Designing a minibinder against a CpXC domain-containing protein

The binder covers a patch of the target where a hydrophobic helix lies beside several strands, with charged side chains around the rim. The target is a CpXC domain-containing protein from an Erysipelotrichaceae bacterium, and the binder is a helical protein of 71 residues. All structures and binding outcomes here are computed, and none has been measured.

Target sequence: MSRVTDRKFRCMKCNEIYGITTYDSVNVTIDPDIKERCLSGDIFHFECPHCHNSYMLSYPCLYHDQENKFMVWLYEDEKVIDAFESSFIEQLISLGYTLRRCTDMNSFIEKIQILDDGLDDRAVEFAKYDSFVDYIENKKRDPKEIEGIYYHGIDNDVLKINIRTIDKGATIMIPYEALLEEINNHKDLFGIDDENFPVIDSRWIIQIFEANQNIS

Starting binder sequence: MPRLTVDEVIALYEEALDRMLDDPDQRAEELRSPEGRRLKGAIAAHLAENGHTDEEISIAAIGIVVQYLRR

Predicted starting complex, target first:
């Protein structure tokens, strides 16, 4: 069952105060109707009832898919990560859970989609890194043009990675199983550190390649 | 004997911590304290005595931390 908190929010346009409901946690196995609202970002969208101005507001939220055994935690502050008891974390991992933390709303939504698609999110970050290198080296583009690199789905084992730029982006197609095979051949490099809810993002994958110059 | 749901256990843990805390902004520090760890352990033991699975207990323990850090 989802757990919620009622909060007061002051509209920055008209200054009226109104109530919003935020989701402290959702369990989409128990409450499947909330899943679409999570994936669309609707749970973060609020409209002022007085002036109708819209806001996207980030707040701490745990997304739990109990059937598919993953949790994605939107939580920005790192200083309280050690508040979890390791025995309970280890129990969930032993049961097959994937636990992840995201530090912003867009990464949270994307991570949920990746895991819901049944993918290894390490392979998706690997694909983003490969797409970045391809864009710079093969398309001869300035890396300062890049505004972001995003997962845009999978079709018939082909990952779609979107590179967004100021003028014209690109979509890169990368075979997923080839990346997964590479990860499995280098398990010592792609291991996840002992963190309660690890952040698996572009910083994580870049550190692997910068620390390990054996990957060509 | 009535069996509590994971959500009911989270609510009972919050109620127990509220009796221990005067200032809700200190909840995260209290979770890391020896007293907070003892309380989480006592609740986990109670759930085990009442037939909850190790999975249900672990979910409840995660939920307690997440709930207290929600601000």
């Amino acid at each position: 069952m989802s757990r919620v908190t009622d909060r007061k929010f002051r509209c920055m346009k008209c200054n009226e105060i109104y109530g919003i409901t935020t989701y402290d946690s959702v369990n989409v196995t128990i409450d499947p109707d909330i899943k679409e609202r999570c994936l669309s970002g609707d749970i973060f969208h609020f409209e002022c009832p007085h002036c109708h101005n819209s806001y996207m507001l980030s707040y701490p939220c745990l997304y739990h898919d109990q059937e598919n055994k993953f949790m994605v935690w939107l939580y920005e502050d790192e200083k309280v990560i050690d508040a979890f008891e390791s025995s309970f974390i280890e129990q969930l991992i032993s049961l097959g859970y994937t636990l992840r933390r995201c530090t912003d709303m867009n990464s949270f939504i994307e991570k949920i989609q990746i895991l819901d698609d049944g993918l290894d999110d390490r392979a998706v970050e690997f694909a983003k890194y490969d797409s970045f290198v391809d864009y710079i080296e093969n398309k001869k583009r300035d890396p300062k043009e890049i505004e972001g690199i995003y997962y845009h789905g999978i079709d018939n084992d082909v990952l779609k990675i979107n590179i967004r730029t100021i003028d014209k982006g690109a979509t890169i197609m990368i075979p997923y199983e080839a990346l997964l095979e590479e990860i499995n051949n280098h398990k010592d490099l792609f291991g996840i550190d002992d963190e309660n809810f690890p952040v698996i993002d572009s910083r994580w994958i870049i550190q692997i390649f910068e620390a390990n110059q054996n990957i060509s | 004997m009535p069996r509590l749901t994971v959500d009911e256990v989270i609510a009972l843990y919050e109620e127990a911590l509220d009796r221990m805390l005067d200032d809700p902004d200190q909840r995260a520090e209290e979770l890391r304290s020896p007293e907070g760890r003892r309380l989480k352990g006592a609740i986990a033991a109670h759930l085990a005595e009442n037939g909850h699975t190790d999975e249900e207990i672990s979910i409840a323990a995660i939920g307690i931390v997440v709930q207290y850090l929600r601000r």

The binder's fourth helix makes most of the starting contacts. Its S58, A61, I62, V65, V66 and L69 lie along a nonpolar stretch of the target that includes W73, Y75, F84, F88 and L92. Near one end, binder E55 pairs with the target's K69, and at the other, binder Q67 and R70 meet the target's D24. Each mutant is made from the best design so far, and every substitution is in the binder.

The first mutant carries I10->V and I57->Q, and the predicted advantage goes to the starting design by a wide margin. I10 rests against the target's R3, and I57 grazes its F88. Both substitutions remove nonpolar surface, but the mutant cannot be placed reliably on the target, so its contacts are unknown and neither can be singled out.

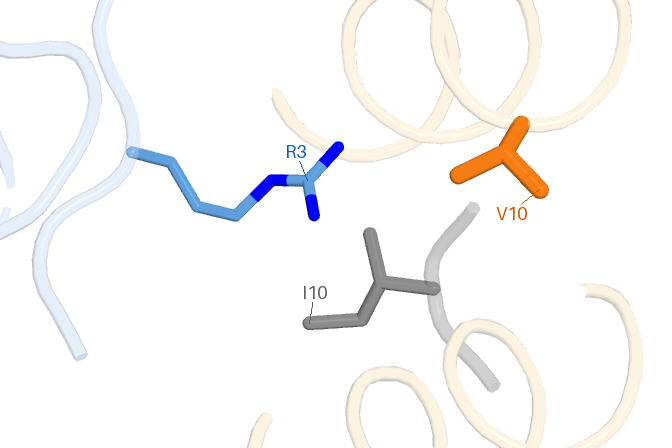
I10->V near the target's R3, overlaid on the earlier pose, with the old side chain gray, the new one orange and target residues blue. Here and below, any dashes link polar atoms that lie close in one sampled model; the text counts only contacts that most of the models share.

In simulations, a mutant with E55->Q and L69->V binds far less favorably than the starting design, with no dependable pose. E55 forms a salt bridge with the target's K69 and a hydrogen bond to its Y97, while binder L69 lies against the target's W73, Y75 and V80. Glutamine lacks the charge and valine has less reach, so either could be costly.

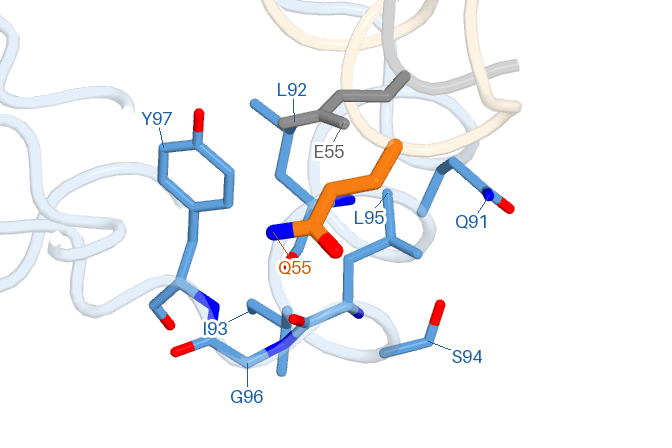
E55->Q overlaid on the earlier pose, with target residues including L92, L95 and Y97.

Following D7->R and A61->I, predicted binding falls sharply, and the model finds no convincing complex. Binder D7 hydrogen-bonds with the target's M1 and R3, and A61 sits against its F88. Arginine may be repelled by R3, and isoleucine may crowd the ring.

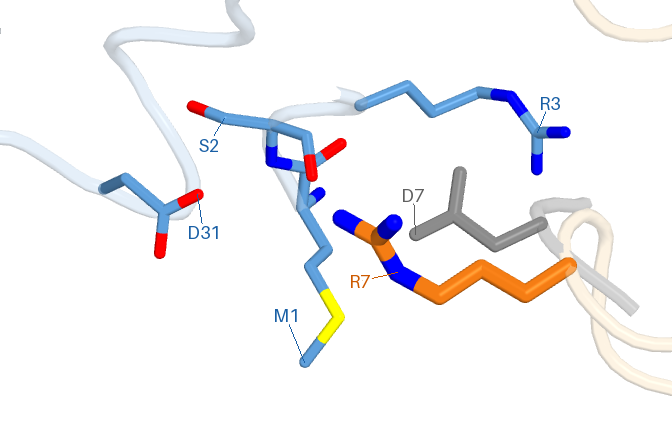
D7->R overlaid on the earlier pose, near the target's M1, S2 and R3.

With S58->A and I59->V set against the starting design, the predicted advantage goes to the mutant. A58 keeps serine's contacts with the target's F88, Q91 and L92. V59 still meets the target's H64 and adds M71, and binder I62 now reaches the target's L92. Shedding a hydroxyl in nonpolar surroundings and trimming its neighbor may let the helix settle closer, though the credit cannot be divided. This pair is carried forward in the best design so far.

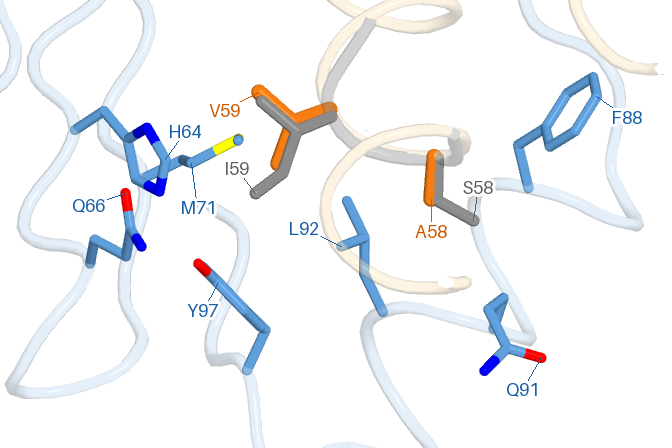
S58->A and I59->V among the target's H64, M71, F88, Q91 and L92.

Modelled with the target, the mutant carrying D7->E and V66->P binds much less favorably than the best design so far, and its placement is uncertain. D7 here makes a salt bridge with the target's R3, which glutamate could in principle keep. V66 nestles among the target's L62, W73 and F84. Proline is the likelier culprit, since it breaks the backbone hydrogen bonding of a helix.

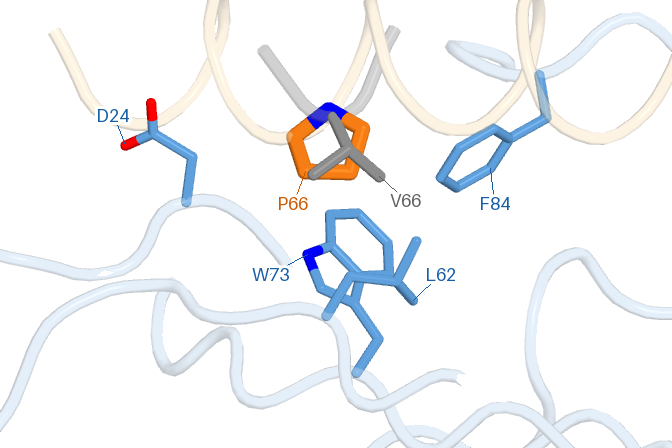
V66->P beside the target's D24, L62, W73 and F84.

After E55->D, Q67->M and R70->K, predicted binding is greatly reduced, with no trustworthy pose. Aspartate may be too short for E55's links to the target's K69 and Y97. Methionine cannot replace Q67's hydrogen bond to the target's D24, and lysine may not reproduce R70's bonds to its T5 and D24. Keeping the charges is evidently not enough in this combination.

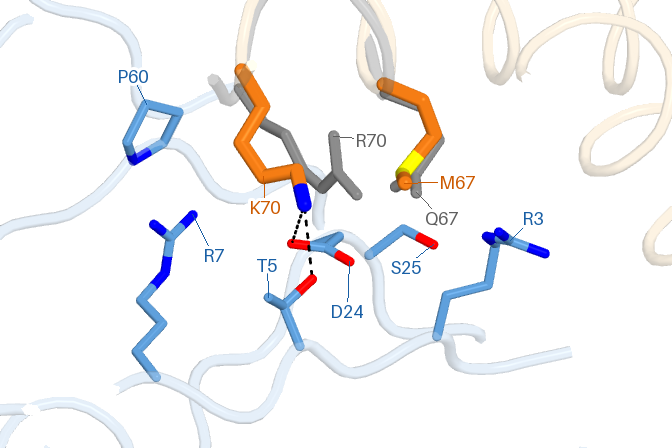
Q67->M and R70->K near the target's R3, T5, R7 and D24.

For A58->V alone, the prediction favors the best design so far. Valine touches the same target residues as alanine, F88, Q91 and L92, but binder L31, A44 and D54 lose their respective contacts with the target's A83, F88 and Q91. The branched side chain probably acts as a wedge, holding its neighbors off the surface.

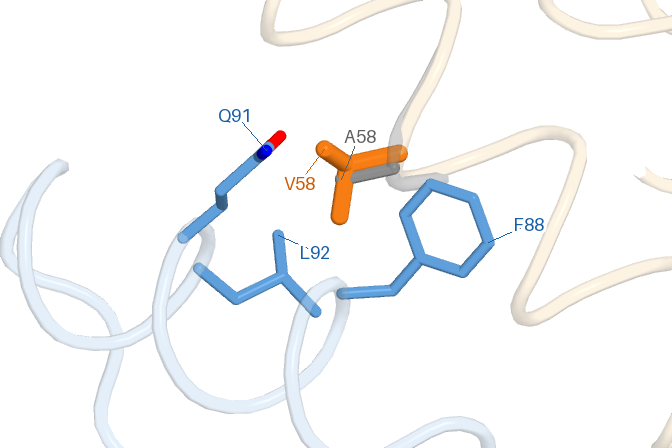
A58->V against the target's F88, Q91 and L92.

The simulated mutant with R37->E, A58->I and R70->E binds far less favorably and has no well-defined position on the target. Two charge reversals replace salt bridges with likely repulsion, from the target's E85 at position 37 and its D24 at position 70. Isoleucine also adds bulk where valine already fares worse than alanine. Any of the three could contribute.

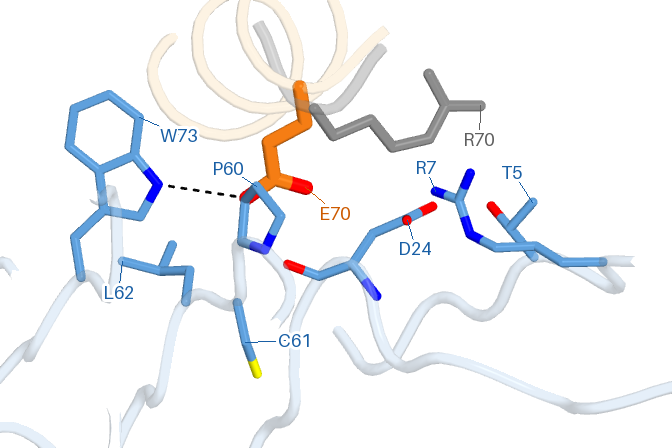
R70->E near the target's T5, R7, D24 and P60.

Following V65->L and L69->R, computed binding drops steeply. L65 keeps valine's contact with the target's F84 but loses A83, as does binder L31, and binder D7 no longer nestles against the target's R3. R69 still lies along the target's W73 and Y75, but brings a charge to an aromatic surface. Poorer shape fit and the cost of burying that charge are both plausible causes.

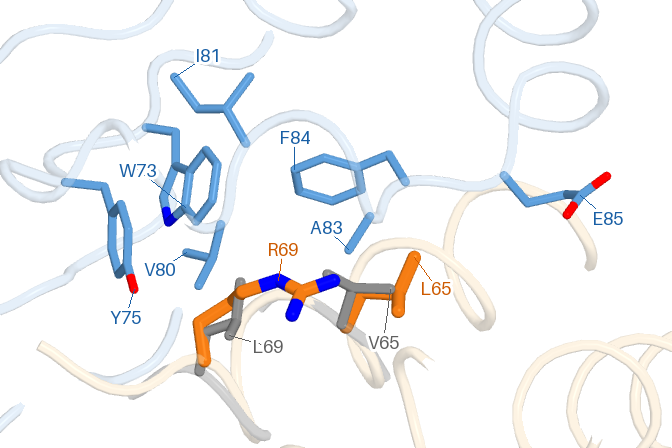
V65->L and L69->R near the target's W73, Y75, A83 and F84.

When L31->F, Q67->H and R70->I are compared with the best design so far, the mutant has the predicted advantage. F31 keeps the contact with the target's A83, and H67 preserves the hydrogen bond to its D24 while adding contact with its R3. I70 gives up arginine's bonds to the target's T5 and D24 and leans on its P60, W73 and Y75. It also removes a positive charge near the target's R7, which may help, although no substitution is isolated here. All three are carried forward.

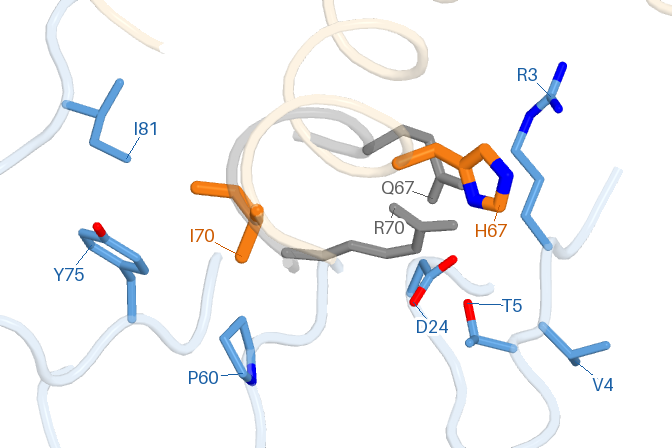
Q67->H and R70->I near the target's R3, D24, P60 and Y75.

In simulations, the combination of E55->R, A61->G and R71->Y binds much less favorably than the best design so far, yielding no credible pose. Arginine at 55 would face the like charge of the target's K69. Glycine removes the methyl group that meets the target's F88 and may loosen the helix. R71 only brushes the target's R7, so its part is harder to judge.

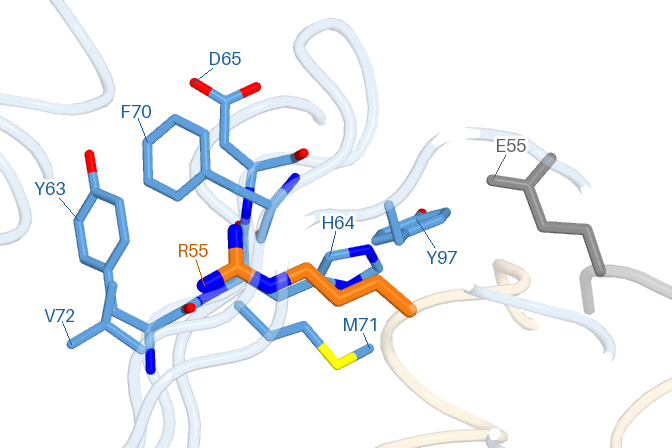
E55->R overlaid on the earlier pose, with target residues including H64, M71 and Y97.

After I57->F alone, predicted binding is much weaker, and the binder cannot be positioned with confidence. In the best design so far, I57 rests on the target's F88. A second ring might seem a natural partner, but phenylalanine may not fit here, or may disturb the binder's own fold.

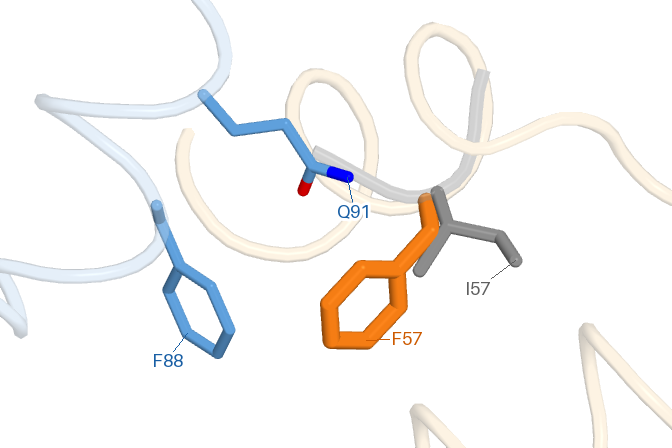
I57->F beside the target's F88 and Q91.

Between I70->G and the best design so far, the predicted advantage lies with the mutant. Isoleucine's contacts with the target's P60, W73 and Y75 disappear, and the glycine backbone hydrogen-bonds to the target's R7. Binder V66 and L69 gain contact with the target's W73, and I62 with its F197, while V66 leaves the target's D24 and H67 its R3. Removing the side chain apparently lets the helix seat better on the aromatic surface. G70 is carried forward.

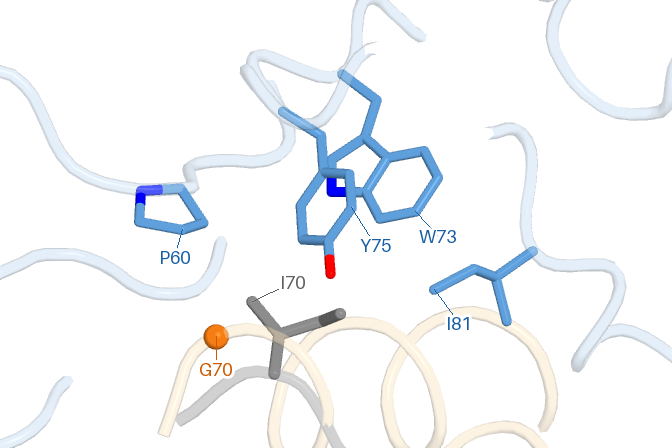
I70->G near the target's P60, W73, Y75 and I81.

The modelled mutant with D54->E and G63->V binds less favorably than the best design so far. E54 keeps its contact with the target's Q91 and adds a hydrogen bond to it. V63 skims the target's S25 and L62, where glycine has no steady partner. These small gains do not explain the decline.

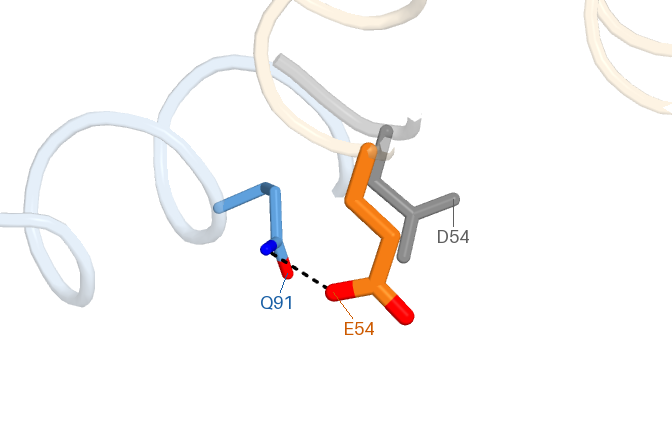
D54->E beside the target's Q91.

Following D54->E on its own, predicted binding is essentially unaltered, and the substitution is not kept. E54 touches the target's Q91 without the hydrogen bond. Binder A28 and L69 gain the target's V80, while A28 loses its I81 and D7 loses the salt bridge to its R3. The previous decline therefore seems to involve G63->V, at least in that pairing.

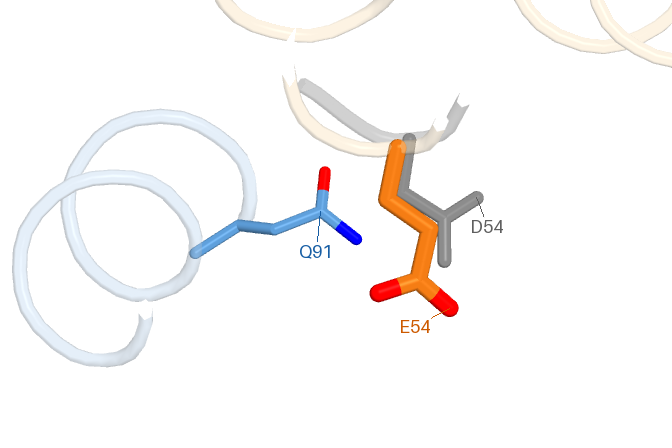
D54->E alone, with the target's Q91.

For V9->I, the prediction strongly favors the best design so far. Neither side chain makes steady contact with the target. Binder I10 gains the target's R3, while D7 loses its salt bridge there and A28 leaves the target's I81. The same losses accompany a tie for D54->E, so they do not explain this result. An effect on the binder's internal packing is possible.

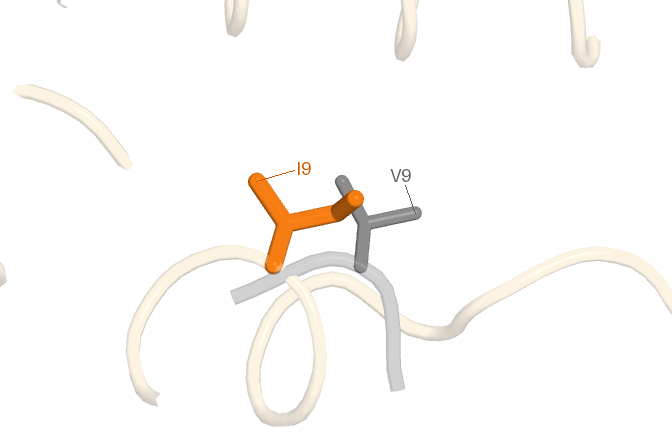
V9->I, with no target residue close enough to be drawn.

In simulations, the mutant with V6->I, G63->V and V65->P binds far less favorably. I6 loses valine's faint contact with the target's M1, and V63 grazes its S25 and L62. P65 keeps the target's F84 but loses A83, and binder H67 shifts its hydrogen bond from the target's D24 to S25. A proline distorting the main binding helix is a reasonable, though unisolated, explanation.

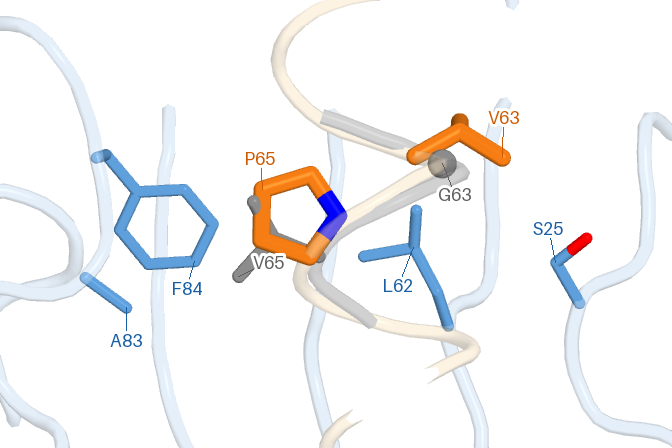
G63->V and V65->P near the target's S25, L62, A83 and F84.

After D22->A and G63->V, predicted binding is about the same, and neither is kept. Position 22 has no steady target contact before or after, while V63 now rests against the target's R3. Valine at 63 can thus be tolerated in some settings, but no mutant containing it improves the prediction.

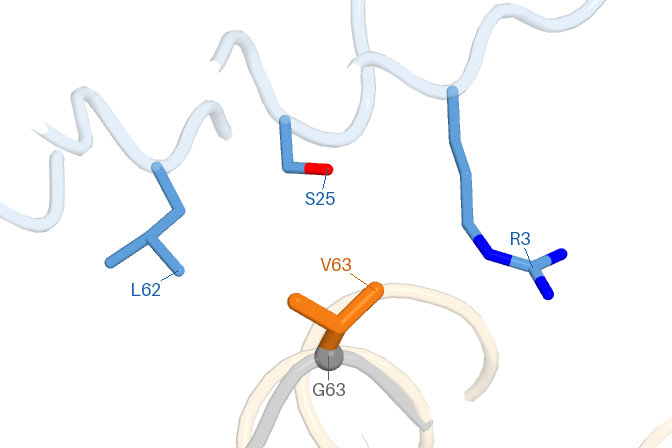
G63->V near the target's R3, S25 and L62.

The best design overall is the I70->G mutant, which differs from the start by L31->F, S58->A, I59->V, Q67->H and R70->G. It is predicted to bind far better than the starting design, and its interface is modelled with confidence.

Final binder sequence: MPRLTVDEVIALYEEALDRMLDDPDQRAEEFRSPEGRRLKGAIAAHLAENGHTDEEIAVAAIGIVVHYLGR

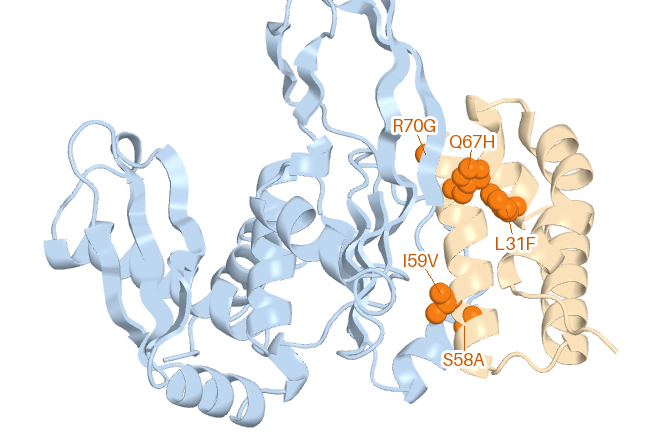
The whole final complex, with the target pale blue, the binder pale orange and side chains that differ from the start as orange spheres.

The predictions favor a closely seated fourth helix with compact nonpolar side chains. Binder A58 and A61 lie against the target's F88, and V59 against its H64 and M71, while binder I62, V65, V66 and L69 cover the target's F84, W73 and Y75. The clearest lessons come from single substitutions: alanine is preferred to valine at 58, glycine to isoleucine at 70, and isoleucine to phenylalanine at 57.

At the rim, the favored design keeps an acid at binder 55 for the target's K69 and Y97, an acid at 7 for its R3, basic residues at 37 and 40 beside its E85, and a hydrogen-bonding side chain at 67 for its D24. These preferences rest on contacts and combined substitutions, so they are less certain. The same caution applies to avoiding charge reversals at 7, 37 and 55, a charge at 69, and proline at 65 or 66. Overall, the predictions favor leaving V9 alone, keeping the helix intact and adding no bulk at 57, 58 or 70.